# Fitting a minibinder to a Psychromonas ferredoxin-type protein

Let's begin with the surface our binder covers: a mostly helical face, where aliphatic and aromatic side chains lie among lysines and arginines, with a loop along one edge. It belongs to a 4Fe-4S ferredoxin-type domain-containing protein from an unclassified Psychromonas, and our sequence may be just one domain.

Here is the target: MRKKPDCKTAMLNIITLVKEYFPFEDSNINICGDTCVGCPKKSIELVETEIMHWESALACGETPTFKDISGFAKLCKNVRRGLVRNGLLS

Here is the starting minibinder, 93 residues long: NKNLSSKEKFLIAIIDALLAELEKIREEDEEIEEEEKEFVINAARDTYKDTEDEEALKEFEKMAEKYKKIKSAKEFAELISEGLSKLIDKILQ

Structure prediction before any mutation:
Amino acid sequence: MRKKPDCKTAMLNIITLVKEYFPFEDSNINICGDTCVGCPKKSIELVETEIMHWESALACGETPTFKDISGFAKLCKNVRRGLVRNGLLS
Amino acid sequence: NKNLSSKEKFLIAIIDALLAELEKIREEDEEIEEEEKEFVINAARDTYKDTEDEEALKEFEKMAEKYKKIKSAKEFAELISEGLSKLIDKILQ
């Protein structure tokens, strides 16, 4: 039987997946030419900023609200889609 | 042992986060406010869309008309959570 996480763990799970799959170290996000859709570098920077914020908040014992989780998930989903379209993520 | 794609892993993690929050709503609120109800319904809809399962999305939209009429936070959270749990089970199969 699959175990259901609490809200804190649920947010940490999303963060862990983002760190695993997003190409934060890939220099190709800095070399996108005129063919790029959106701005992959700026999108990745937004996600990094949110991760830093949530990791700090969670370490201090804060519990994310429903809106916090939904907002972060939506950001990650949108950025993932852009990365896939630009060939920066499978 | 099923090999999940990164997309499937993200989707499951997002659904689990929604289920965790719905449990808080079930425990803490007596009635759910219309603004919060709409926000939750829209968040759930996004996860159904992300599955790209047109049948599941159609079923969700029918149930959403019922969800909009529910005032009890417990009843609302229980019904949406039931649907989301079935969606996870389907993804894991």
């Amino acid at each position: 039987m699959r175990k259901k996480p609490d809200c804190k763990t649920a947010m940490l799970n999303i963060i862990t997946l983002v760190k695993e799959y997003f190409p934060f170290e890939d220099s190709n996000i800095n070399i996108c030419g005129d063919t790029c859709v959106g701005c992959p570098k700026k999108s990745i920077e937004l996600v990094e900023t949110e991760i830093m914020h949530w990791e700090s908040a969670l370490a201090c014992g804060e519990t994310p609200t429903f809106k916090d989780i939904s907002g972060f998930a939506k950001l990650c989903k949108n950025v993932r889609r852009g990365l896939v379209r630009n060939g920066l993520l499978s | 042992n099923k090999n999940l794609s990164s997309k499937e892993k993200f989707l499951i993690a997002i659904i689990d986060a929604l289920l965790a929050e719905l449990e808080k709503i079930r425990e803490e609120d007596e009635e759910i406010e219309e603004e919060e109800k709409e926000f939750v319904i829209n968040a759930a809809r996004d996860t159904y869309k992300d599955t790209e399962d047109e049948e599941a999305l159609k079923e969700f939209e029918k149930m959403a008309e019922k969800y909009k009429k529910i005032k009890s936070a417990k009843e609302f959270a229980e019904l949406i959570s039931e649907g989301l749990s079935k969606l996870i089970d389907k993804i894991l199969q």

The structures, and each mutation's effect on binding, are computed rather than measured. The binder engages mainly through helices 1 and 2. We build each variant on the best design so far, the current lead, and carry forward only mutations that improve on it.

## F10→Y

We start in helix 1, where the binder's F10 rests against target L17, V18, Y21, F22 and R80. With F10→Y in place, the binder is predicted to underperform the starting design. Tyrosine keeps only L17 of those partners, and binder K9 loses its hydrogen bond to target Y21. The added hydroxyl probably suits this largely nonpolar patch poorly.

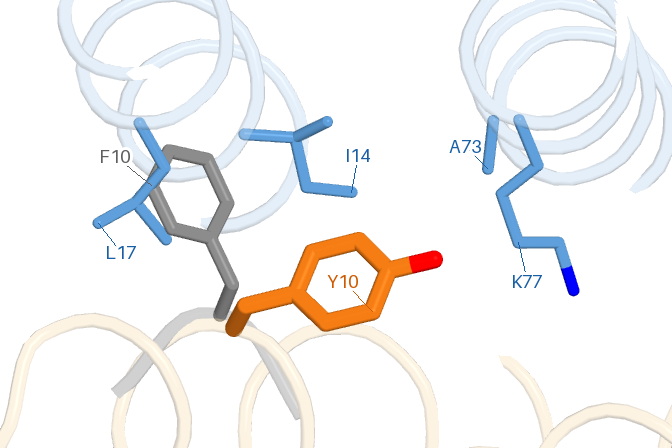
F10→Y with the old binder overlaid on the new pose: old side chain gray, new one orange, and target I14, L17, A73 and K77 blue. Here and below, any dashes link polar atoms that lie close in one sampled model; the text counts only contacts that most of the models share.

## F10→E/V40→Y

Now glutamate takes that same position, while tyrosine replaces V40, a helix 2 neighbor of target F66. This variant's affinity is estimated to be lower than the current lead's. E10 retains only a hydrogen bond to target Y21, and Y40 just grazes F66. Putting charge in a greasy patch is a likely cost, though either mutation could contribute.

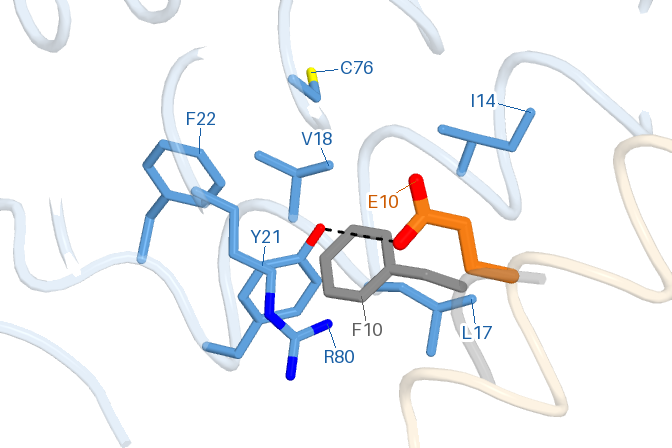
F10→E among target L17, V18, Y21, F22 and R80.

## D16→V/E21→Y

In helix 1, D16 forms a salt bridge with target R2 and touches P5, while E21 lies against target F66. With D16→V/E21→Y introduced, predicted affinity falls sharply. The binder cannot be placed reliably, so we have no contacts to explain the drop.

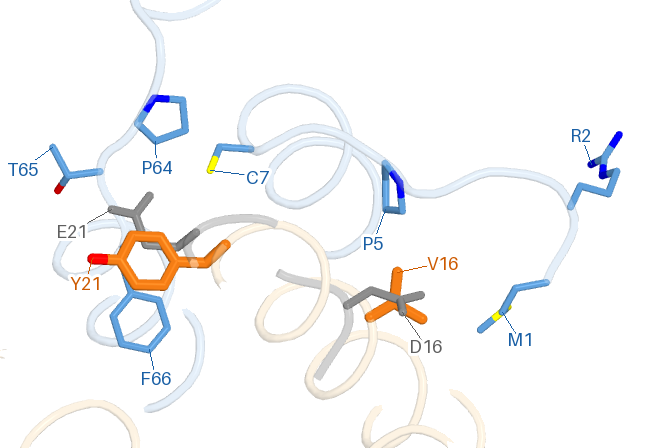
D16→V and E21→Y with target R2, P5, C7 and F66.

## D16→E/V40→M

Here we lengthen both D16, the partner of target R2, and V40, beside target F66. The resulting binder is expected to do worse than the current lead. E16 still touches target P5 but loses the salt bridge, and M40 hardly reaches F66. Binder E23 does gain a bridge to target K4. The mutations aren't separated, but the pairing with R2 seems to depend on length as well as charge.

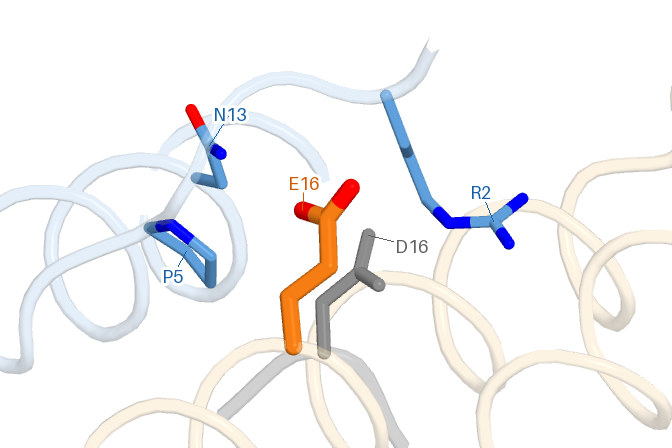
D16→E beside target R2, P5 and N13.

## F39→Y

On helix 2, F39 sits against target F66, K67 and S70. With tyrosine there, estimated affinity is lower than the current lead's. Y39 keeps those partners and even adds a hydrogen bond to S70, so the contacts don't explain the loss. Perhaps that bond fails to repay the cost of taking the hydroxyl out of water.

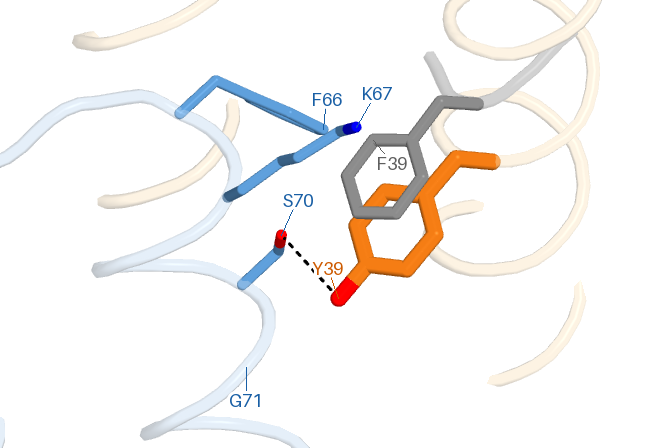
F39→Y with target F66, K67 and S70.

## L19→F/D46→E

L19, in helix 1, leans on the target's loop residue K4, and D46, in helix 2, brushes target K77. With L19→F/D46→E introduced, predicted affinity rises substantially, and this becomes the current lead. The contacts look much as before. A ring may offer the lysine's hydrocarbon stem a broader surface, and glutamate may reach better toward K77, but we can't credit either alone.

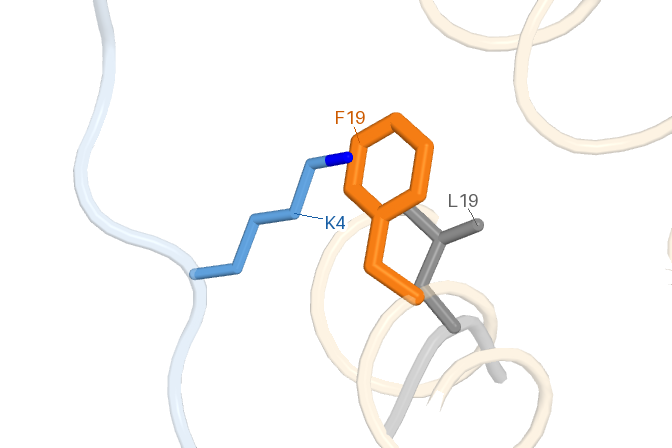
L19→F next to target K4.

## K9→R

Back in helix 1, K9 lies along target L17 and Y21, hydrogen-bonding to the latter. With K9→R in place, the binder is predicted to fall far short of the current lead. Arginine keeps L17 but trades Y21 for a salt bridge with target E20, and binder K7 loses target R80. The new charge pair apparently cannot replace the original fit.

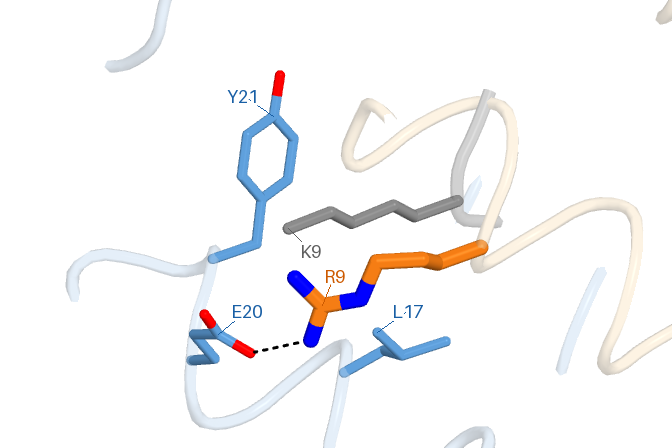
K9→R with target L17, E20 and Y21.

## S6→D

A turn earlier, the binder's S6 touches target Y21 and hydrogen-bonds to R80. The S6→D variant's affinity is estimated to be far below the current lead's. Aspartate stays against Y21 but loses the hydrogen bond and forms no salt bridge with R80. Binder K7 also leaves R80, and K9 loses its bond to Y21, suggesting that this whole stretch is disturbed.

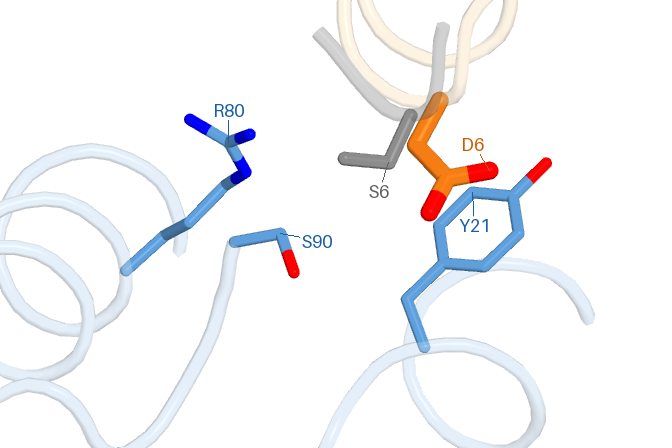
S6→D near target Y21, R80 and S90.

## F10→T/F39→E

This variant replaces two binder rings: F10, against target L17, V18, F22 and R80, and F39, against target F66, K67 and S70. Computed affinity drops steeply. No dependable pose emerges, so we can only suspect the loss of nonpolar surface at both sites.

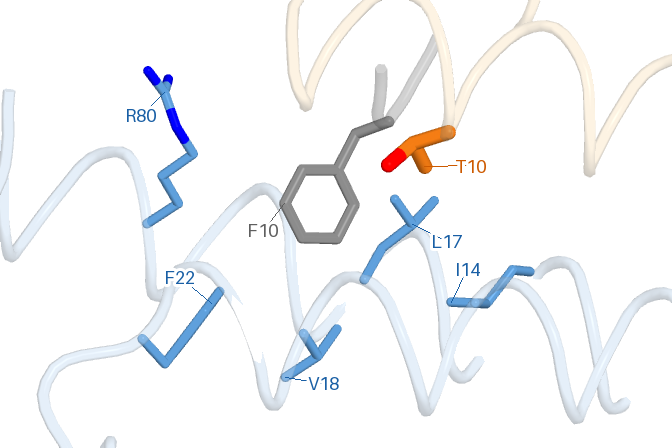
F10→T with target L17, V18, F22 and R80.

## L18→V

The binder's L18 meets target F66 from helix 1. With the smaller valine in place, the binder is predicted to outperform the current lead, and we keep the mutation. Valine still touches F66, and binder V40 now settles against that ring too. A shorter side chain may let both helices close around it.

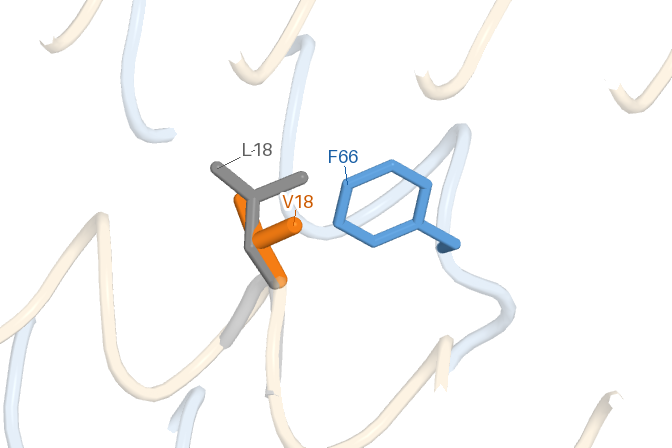
L18→V beside target F66.

## F10→L/G83→A

Next, leucine replaces F10 in the patch around target L17 and F22, and alanine replaces G83, a helix 4 residue with no lasting target contact. Estimated affinity is close to the current lead's, so neither is kept. L10 lightly touches target I14, L17, K77 and R80, while the binder's own I14 gains contact with K77. Leucine's nonpolar bulk may be enough here.

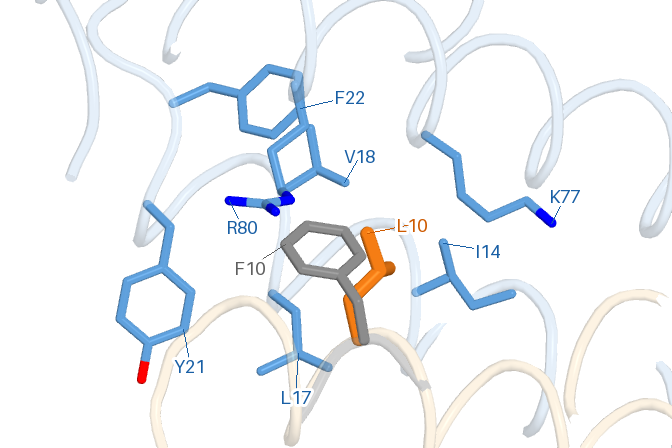
F10→L among target I14, L17, F22, K77 and R80.

## V18→Y/I88→Y

Tyrosines now replace the binder's V18, against target F66, and I88, which reaches target R2 from helix 4. Predicted affinity falls. Y18 spreads across target F66, I69 and S70, and Y88 stays on R2, but binder F10 loses target L17 and Y21. The added bulk may shift the binder, though this variant alone can't tell us which ring is responsible.

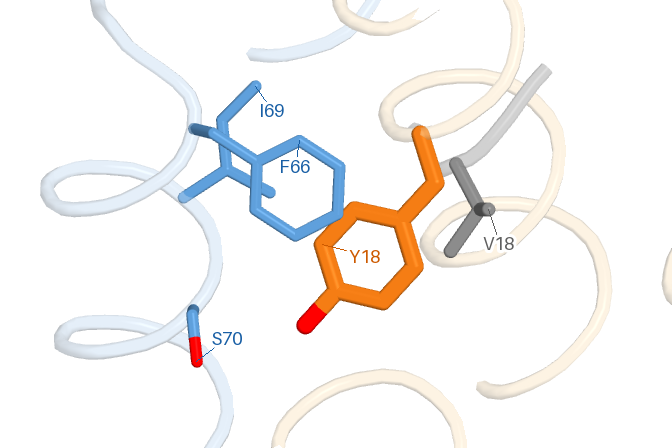
V18→Y with target F66, I69 and S70.

## I88→Y

What about I88→Y alone, beside target R2? This binder is predicted to trail the current lead by a wide margin. Y88 still touches R2, and binder A20 loses target C7, little to explain so large an effect. Since the double mutation fares less badly, Y18 may have partly offset the cost of Y88.

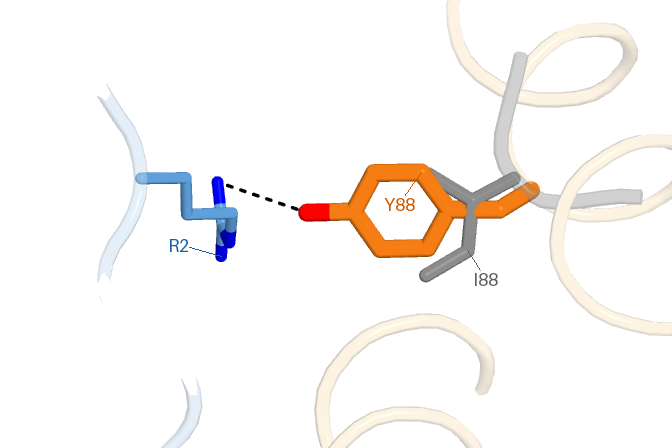
I88→Y next to target R2.

## A17→M/A20→H

In helix 1, A17 skims target A10, F66 and I69, while A20 sits against target D6 and C7. The A17→M/A20→H variant's affinity is estimated to be much lower than the current lead's. Its pose is too uncertain to interpret, but there may be no room for one or both larger side chains.

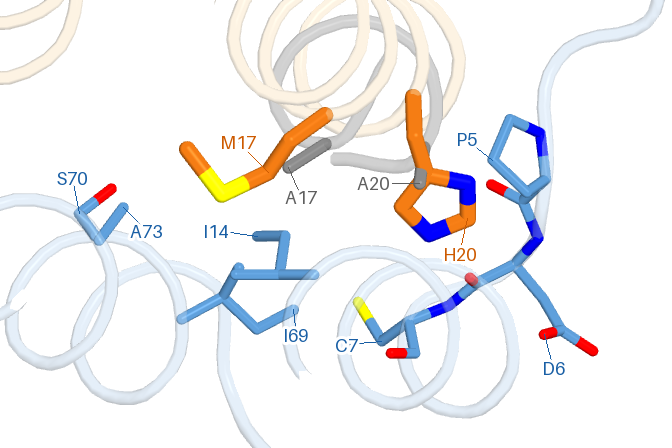
A17→M and A20→H with target D6, C7, I14 and I69.

## V40→I

We return to the binder's V40, against target F66, and add one carbon. With V40→I introduced, predicted affinity holds steady, so valine stays. Isoleucine touches the same ring, and either branched hydrophobic side chain seems to serve.

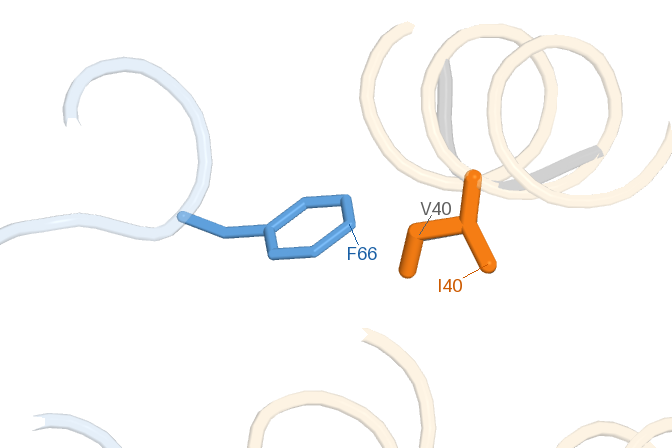
V40→I beside target F66.

## F10→L

Now F10→L comes alone, replacing the ring that touches target L17, V18, Y21, F22 and R80. The binder is predicted to match the current lead, which keeps F10. Leucine makes lighter contacts, and binder I14 again picks up target K77, perhaps compensating. Binder S6 loses its hydrogen bond to R80, and E46 the salt bridge it makes with K77 in the current lead, so neither link appears indispensable.

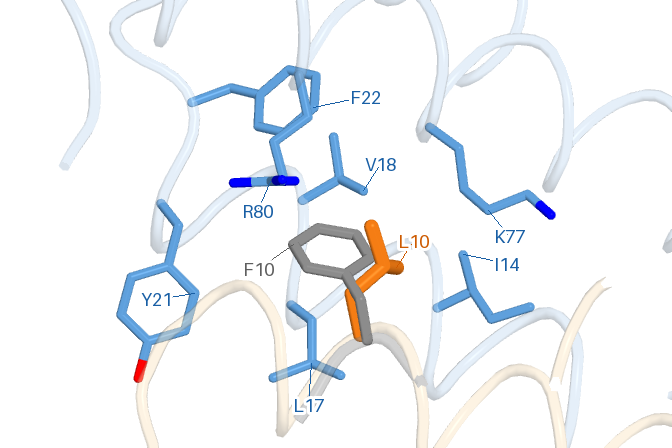
F10→L with target I14, L17, V18 and R80.

## A17→G

The binder's A17 makes only glancing contact with target A10, F66 and I69. With its methyl group removed, estimated affinity is far lower than the current lead's. Glycine has the same faint contacts, which leaves the drop unexplained. A plausible cause is that its flexibility destabilizes helix 1.

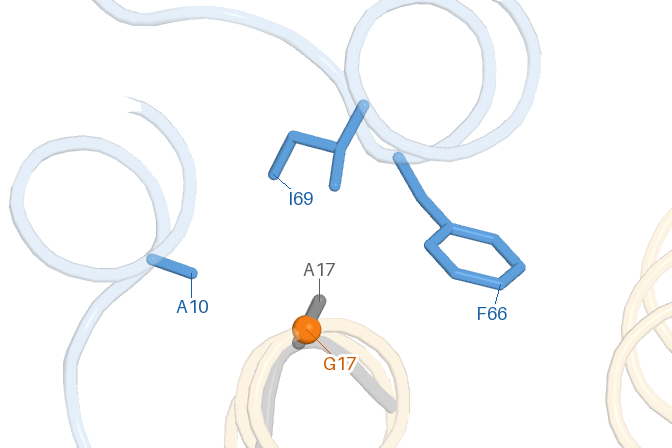
A17→G near target A10, F66 and I69.

## A17→P/D50→H

Proline now takes that same lightly touching position, and histidine replaces D50, a helix 2 salt-bridge partner of target K77. Predicted affinity plunges, and no trustworthy pose remains. Proline may disrupt the helix, and histidine lacks the negative charge, but we can't divide the blame.

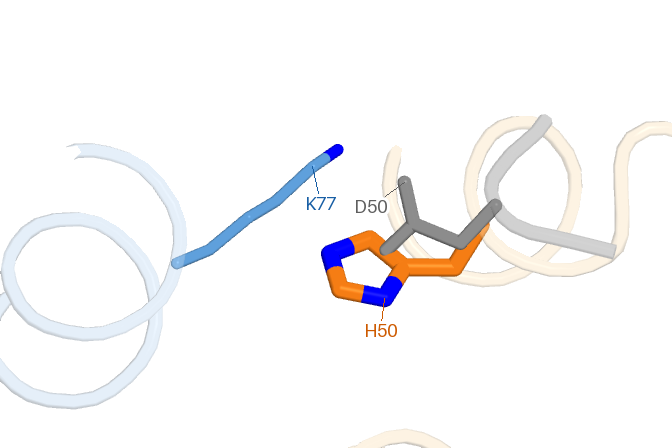
D50→H beside target K77.

## I14→K

The binder's I14, in helix 1, covers target A73. With I14→K in place, the binder is predicted to perform far worse than the current lead. Lysine still reaches A73, but it brings a positive charge close to target K77, making repulsion a likely cause.

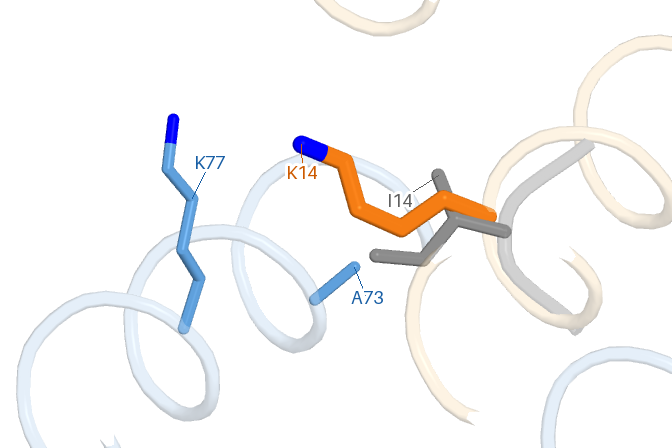
I14→K with target A73 and K77.

## L18→V/L19→F/D46→E

The best design overall carries these three mutations and is predicted to bind far better than the starting one.

Here is its sequence: NKNLSSKEKFLIAIIDAVFAELEKIREEDEEIEEEEKEFVINAARETYKDTEDEEALKEFEKMAEKYKKIKSAKEFAELISEGLSKLIDKILQ

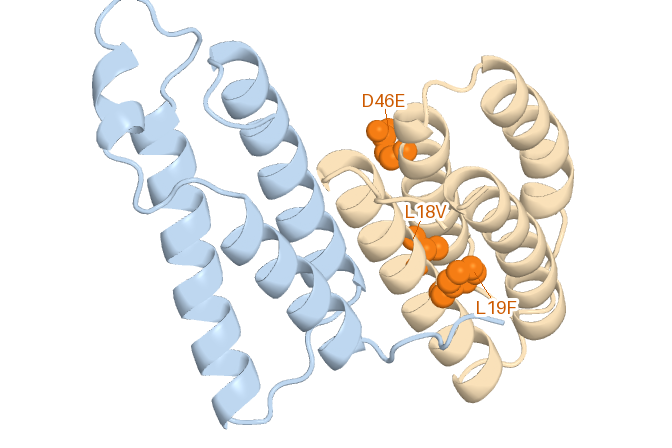
The final complex, with the target pale blue, the binder pale orange, and the side chains of L18→V/L19→F/D46→E as orange spheres.

So what does this target want? The predictions favor nonpolar side chains of fitting size along the binder's first two helices. That means phenylalanine or leucine at position 10, facing the patch around target L17, and isoleucine at 14, over target A73. Around target F66, they favor valine at binder position 18, phenylalanine at 39, and valine or isoleucine at 40. Alanine remains the best-supported choice at 17 and 20.

At the edges, they favor keeping binder S6, K7 and K9 by target Y21 and R80, and binder D16 and I88 by target R2. The binder's acidic E46 and D50 face target K77, and its F19 covers target K4, though F19 and E46 are supported only as a pair.

They argue against polar groups at binder positions 10 and 39, positive charge near target K77, helix breakers at 17, and tyrosine at 88. Even a swap that preserves charge or adds a hydrogen bond can lower predicted affinity, so always look at what the neighboring residues give up.